Nanobody substitutions against a Prochlorococcus DUF3307 domain-containing protein

Target sequence: MYFLEKLVPLVLGHFVADFAIQTDTVAINKCPNNNSKININWSWWMTGHVSLHGLIVFFVTGNSYLAFAEAIIHFYIDYLKCMGKFNLLIDQTLHIICKMIWVLFIIST

Starting nanobody sequence: QVQLQESGGGLVQAGGSLRLSCAASGNILDLGAMGWYRQAPGKEREFVAAIDRDGTTYYADSVKGRFTISRDNAKNTVYLQMNSLKPEDTAVYYCASYHYGYWGQGTQVTVSS

The two are predicted to dock like this:
């Protein structure tokens, strides 16, 4: 019966990390911004960004596997947004769905 | 809902110049970071330039020194000044919002030799 007790901090933390903490510098540099396949500096910026999301999931759930899963999935969703596959609405909807899945996983186990 | 509209494309001789505009419309408070991308036929979309809210600019190596990105926040418009154009610059040019994930429809730039 702790669905909202876990979901609310995850959703609030998500918006803090994606909007309050993510600067324009992060938003630009986490997207591929060079045409050389050797230059992967964007991926380090992306990793830093999604690691914050993973840490938030860890602090709320106590589950390292969910934290790692959040970081990986957040990476791919944000990458697809960078590539023009998602707008903000779709991107945020997918992230919130992930949070609901994490909470359902905790409750069922 | 935000709409991005590019304009200013066209046909130009090598060595010439073009200025692209990207006007944002709709219910928008702040454009934030904006960028220009391009896609030539049969190739992947590639990064050209970006500008943050404070005016800090970023450029792909292939366009550095030739292209200049700028913004007019009062008009919610971003510009791409393209000088010393080469046939390799021929592509559809798209503007994009990093924050909102919106893309314009694109404007064709064709550089003849």
């Amino acid at each position: 019966m702790y669905f909202l007790e876990k979901l609310v901090p995850l959703v609030l933390g998500h918006f803090v990390a994606d909007f309050a903490i993510q600067t324009d510098t992060v938003a630009i540099n986490k997207c591929p911004n060079n045409n050389s396949k050797i230059n992967i500096n964007w991926s380090w910026w992306m990793t830093g960004h999604v690691s914050l999301h993973g840490l938030i999931v860890f602090f709320v759930t106590g589950n390292s596997y969910l934290a790692f899963a959040e970081a990986i999935i957040h990476f791919y969703i944000d990458y697809l947004k960078c590539m023009g596959k998602f707008n903000l609405l779709i991107d945020q909807t997918l992230h919130i769905i992930c949070k609901m899945i994490w909470v359902l996983f905790i409750i069922s186990t | 809902q935000v709409q991005l509209q590019e304009s200013g494309g066209g046909l130009v001789q090598a060595g010439g110049s073009l200025r692209l505009s990207c006007a944002a419309s709709g219910n928008i408070l702040d454009l934030g970071a904006m960028g220009w991308y391009r896609q030539a036929p049969g190739k992947e979309r590639e990064f050209v330039a970006a500008i943050d809210r404070d005016g800090t600019t970023y450029y792909a190596d292939s366009v550095k020194g030739r292209f200049t990105i700028s913004r007019d926040n009062a008009k919610n418009t971003v510009y791409l000044q393209m000088n010393s154009l080469k046939p390799e610059d021929t592509a559809v040019y798209y503007c994009a919002s990093y924050h909102y994930g919106y893309w314009g429809q694109g404007t064709q730039v064709t550089v003849s030799s």

The site on this DUF3307 protein takes in helical residues, including D24, A27, I28, K81 and L88, and loop residues, including C31, N33, N35 and G84. Numbering runs sequentially along each chain and follows no antibody scheme. Every substitution is in the nanobody and is made on the working design, the best one so far. All structures and changes in binding are computational predictions, not laboratory observations.

What does Y98K do in CDR3, where the tyrosine rests on target A27, I28 and C31 and its backbone hydrogen-bonds to target K81? It ranks far worse and is dropped. No reliable binding pose emerges, probably because a thin, charged lysine cannot cover this nonpolar patch as a ring does.

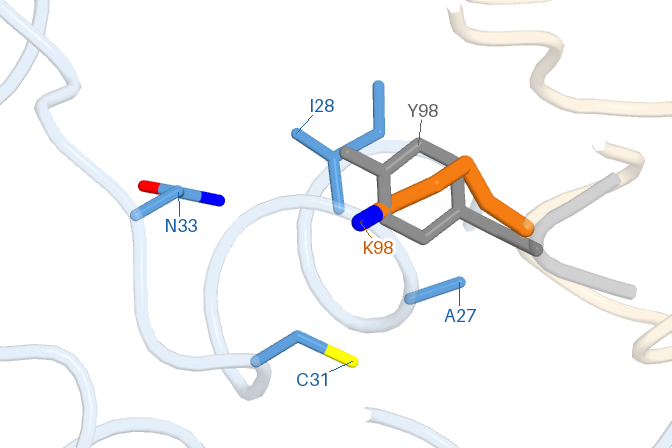
Y98K beside target A27, I28, C31 and N33, with the old side chain gray, the new one orange and target residues blue. In every panel, a dashed line is a polar contact in that particular model; the description keeps to bonds found in a majority of the models.

How does R53S fare in CDR2, where arginine meets target D24 through packing, a salt bridge and a backbone hydrogen bond? The ranking is about the same, so arginine stays. Serine keeps the backbone bond and adds another hydrogen bond to D24. Elsewhere, nanobody Y58 gains target K37, while E46 and F47 lose target N35. The salt bridge seems dispensable.

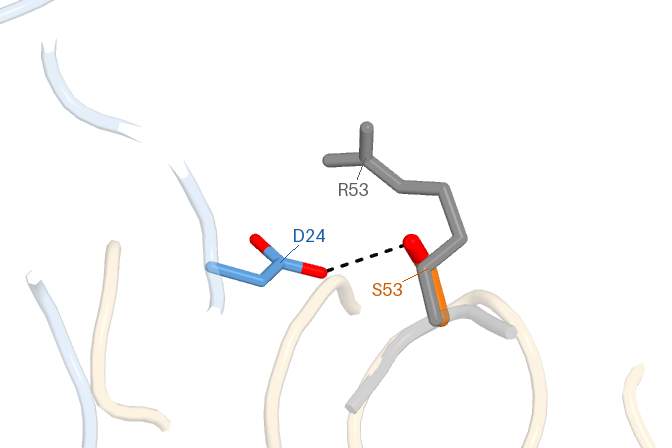
R53S beside target D24.

What comes of pairing D52G with R53K, when both original CDR2 residues lie against target D24? The pair ranks better and enters the working design. G52 only grazes target D24 and I28, while K53 keeps the packing and backbone bond without the salt bridge. Removing a negative charge beside D24 may be the benefit, though neither substitution is tested alone.

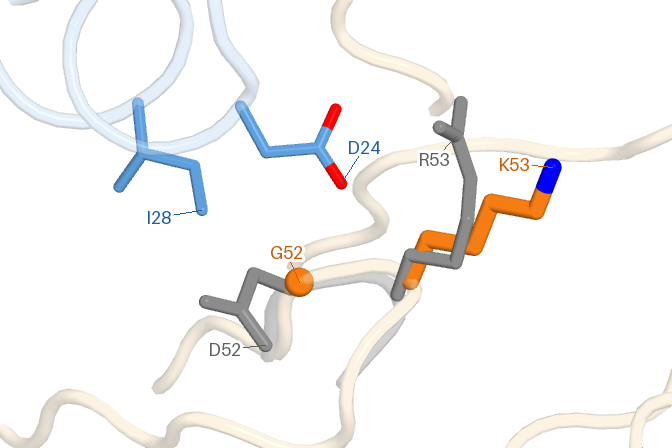
D52G and R53K with target D24 and I28.

What if K53N replaces that lysine on target D24 while Y98H replaces the ring on target A27, I28 and C31? The combination is expected to hurt greatly and is set aside. It has no dependable pose. Histidine's smaller, more polar ring may suit the patch poorly, but the asparagine could also contribute.

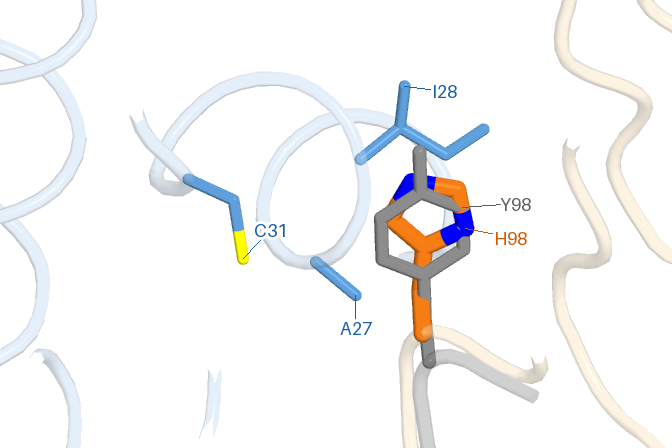
Y98H with target A27, I28 and C31.

How do G32A and G101W play out, given that G32 in CDR1 just brushes target D24, and G101 in CDR3 brushes target K81, F86 and N87? They rank far worse and are discarded. A32 makes no lasting contact, W101 presses on target K81 and L88, and the pose shifts. Nanobody H99 gains target T23, but E46 loses target N35 and Y98 loses target C31. The bulky tryptophan may lever the binder out of place, although its effect cannot be separated from alanine's.

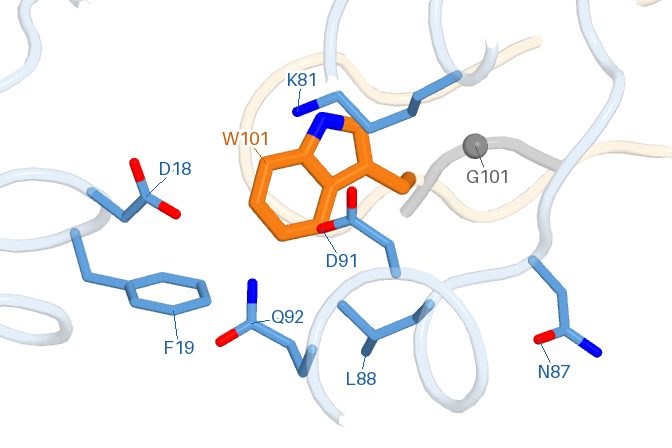
G101W among target D18, F19, K81, N87, L88, D91 and Q92.

What follows from G52F, at a glycine that scarcely reaches target D24 and I28? The design ranks far worse, and glycine stays. The model cannot place this variant with confidence, which suggests there is too little room for a ring between CDR2 and the target helix.

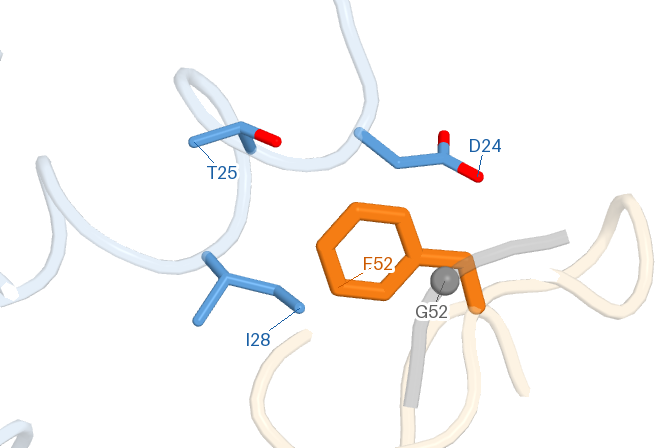
G52F near target D24, T25 and I28.

What is the effect of Y100Q in CDR3, where tyrosine leans on target L88 and shares a backbone-to-backbone hydrogen bond with it? This is expected to help, and it joins the working design. Glutamine keeps the hydrogen bond and gives up the packing, while nanobody A33 gains a backbone bond to target D24. A more flexible side chain may let the loops settle better, with the main chain supplying the useful contact.

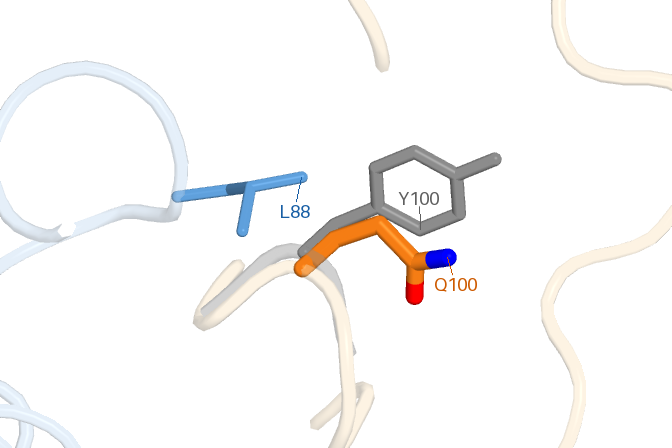
Y100Q beside target L88.

How does the design respond to Y98F, on target A27, I28 and C31, together with G101D, at the glycine skimming target K81, F86 and N87? It ranks far worse, so neither is kept. No trustworthy pose is found. Phenylalanine preserves the ring, so the cause may be the missing hydroxyl, a charged side chain crowding position 101, or both.

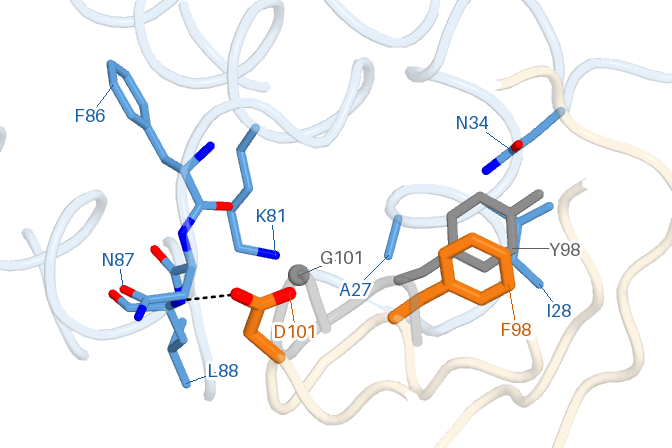
Y98F and G101D with target A27, I28, N34, K81, F86, N87 and L88.

What happens with A50T, where the CDR2 alanine sits against target I28? It is expected to hurt badly, and alanine remains. The complex has no convincing pose. Threonine's branched, partly polar side chain probably fits poorly where a methyl group meets the isoleucine.

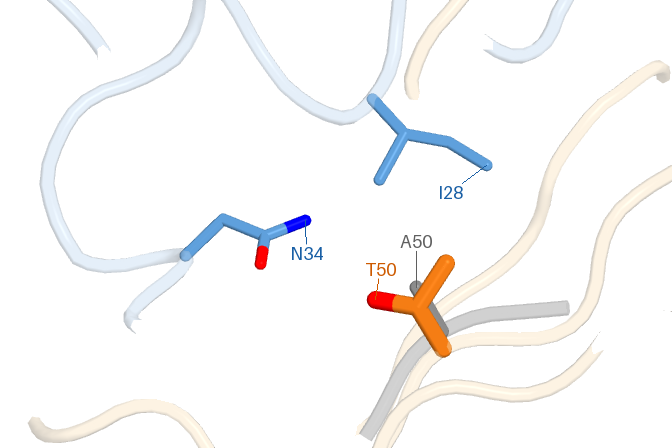
A50T with target I28 and N34.

What about A33N in CDR1, where alanine touches target D24 and I28 and bonds to D24 through its backbone? This ranks far worse and is left out. The model settles on no clear pose. A larger, polar amide plausibly crowds I28 and pushes the backbone away from D24.

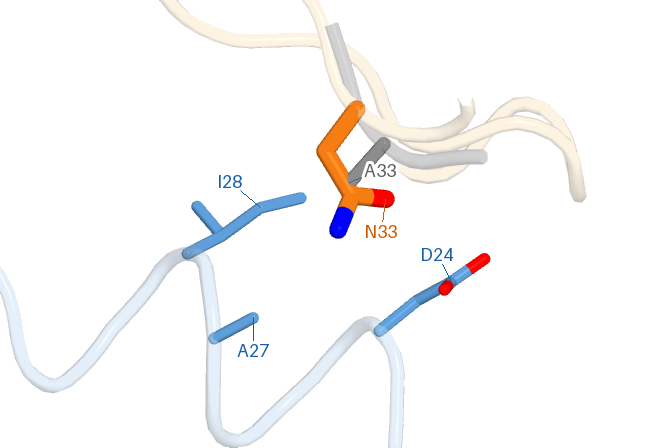
A33N with target D24, A27 and I28.

Where do G32K and G52A lead, when both glycines just graze target D24 and G52 also grazes target I28? The ranking is essentially unchanged, and both glycines stay. K32 still hardly reaches D24, while A52 now rests against it. Position 52 apparently has room for a methyl group. The tolerance of lysine at 32 also makes tryptophan the likelier problem in the earlier G32A and G101W pair.

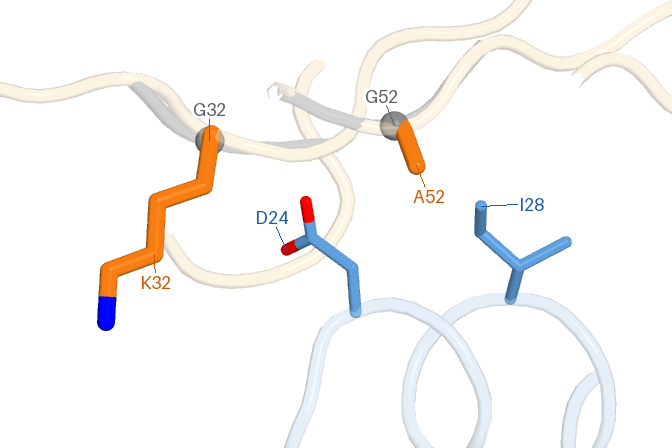
G32K and G52A with target D24 and I28.

How does Y98K behave now that the working design carries G52, K53 and Q100, with the tyrosine still on target A27, I28 and C31? It again ranks far worse and is dropped. With no reliable pose in either background, the patch appears to need something tyrosine offers and lysine lacks.

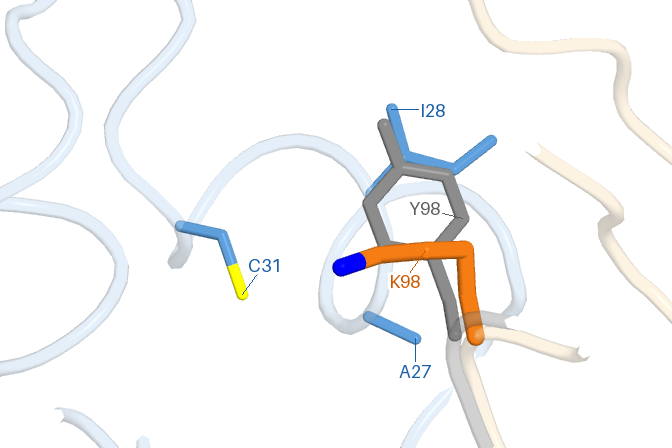
Y98K with target A27, I28 and C31.

What do Y98N and G101N do, replacing the ring on target A27, I28 and C31 and the glycine near target K81, F86 and N87? Together they are expected to hurt severely and are not adopted. The binding pose becomes uncertain. A short amide probably leaves the nonpolar patch uncovered, and N101 may add crowding, but their shares are unknown.

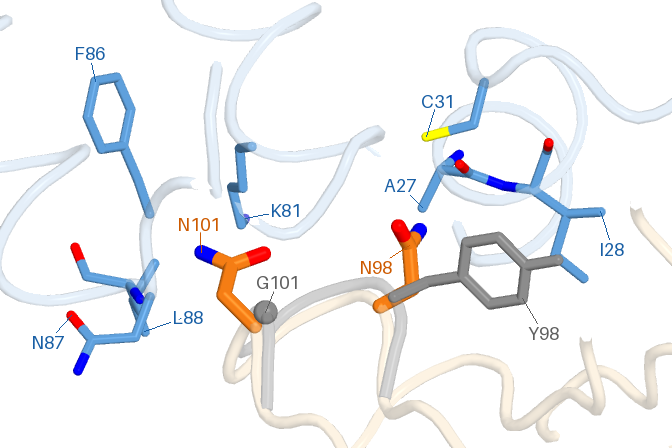
Y98N and G101N laid onto the earlier design's pose, with target A27, I28, C31, K81, F86, N87 and L88.

How do I51V and G52I fare in CDR2, where both old residues brush target I28 and G52 also brushes target D24? The pair ranks far worse and is set aside. It yields no credible pose. Bulk at 52 is the likelier cause, in keeping with G52F, though valine is not tested separately.

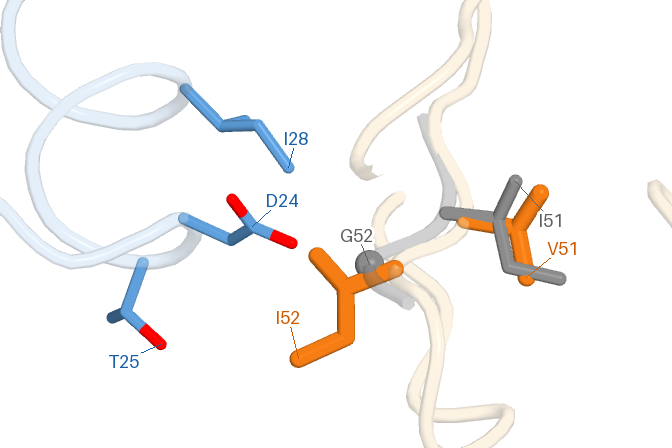
I51V and G52I with target D24, T25 and I28.

What does Y58G do to a design whose CDR2 tyrosine lies against target I28? The result ranks far worse, so tyrosine stays. No firm pose is predicted. Glycine presumably uncovers one side of I28 and may also loosen the nanobody's own strand.

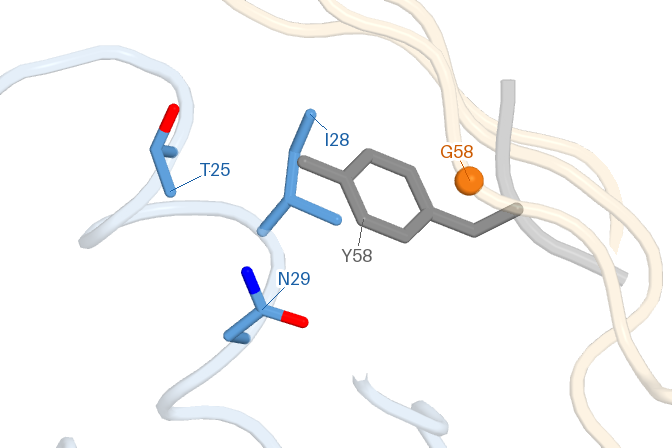
Y58G with target T25, I28 and N29.

What results from I51H with Y58W, where the isoleucine skims target I28 and the tyrosine rests on it? This is expected to hurt greatly, and neither is carried forward. H51 has no stable target contact, while W58 covers target T25 and I28. Nanobody D54 comes close to the like-charged target D24, and A33 loses its backbone bond to D24. Either substitution could be displacing CDR2 and so causing these changes.

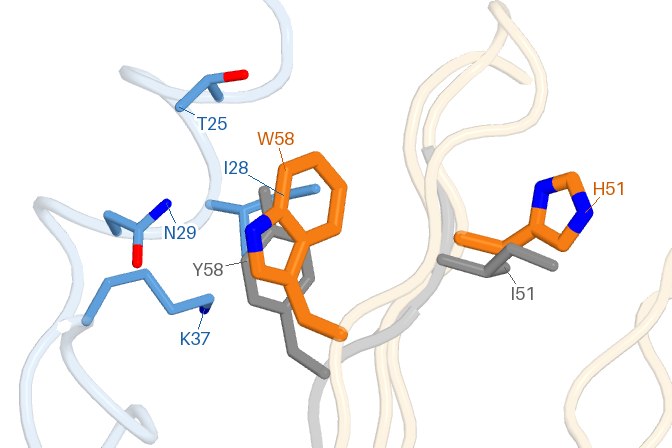
I51H and Y58W with target T25, I28, N29 and K37.

The best design overall carries D52G, R53K and Y100Q. It ranks far better than the start, and its predicted interface is moderately confident.

Final nanobody sequence: QVQLQESGGGLVQAGGSLRLSCAASGNILDLGAMGWYRQAPGKEREFVAAIGKDGTTYYADSVKGRFTISRDNAKNTVYLQMNSLKPEDTAVYYCASYHQGYWGQGTQVTVSS

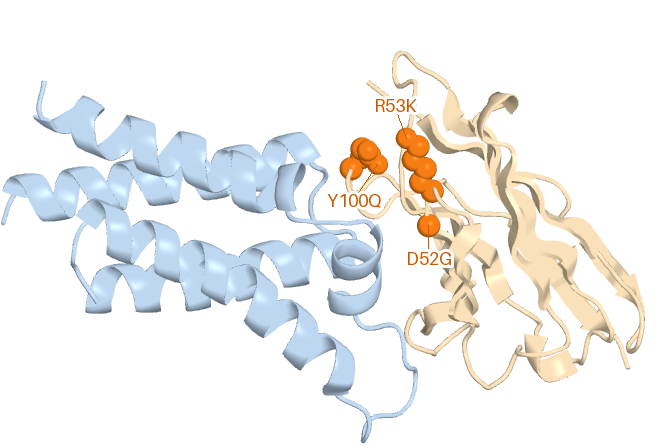
The whole final complex, with the target pale blue, the nanobody pale orange and side chains that differ from the start as orange spheres.

The predictions favor a binder that fits closely around target I28, with small alanines at nanobody positions 33 and 50 and tyrosines at 58 and 98. Y98 also covers target A27 and C31. Every variant replacing it ranks far worse, although only lysine is tested alone.

At target D24, the favored design uses backbone hydrogen bonds from nanobody A33 and K53 and a hydrogen bond from H99, with no salt bridge. Position 52 seems best kept to glycine or alanine. In CDR3, glutamine is preferred to tyrosine at 100, where the backbone pairs with target L88, and the H99 backbone bonds to target K81. Framework residues E46, F47 and W103 complete the modelled interface at target N33, N35 and G84, though no trial substitutes them.

The predictions argue against bulk at 52, larger polar residues at 33 or 50, and removing the ring at 58 or 98. They also suggest keeping acidic residues away from target D24 and retaining nanobody I51 and G101, though that evidence comes only from paired substitutions.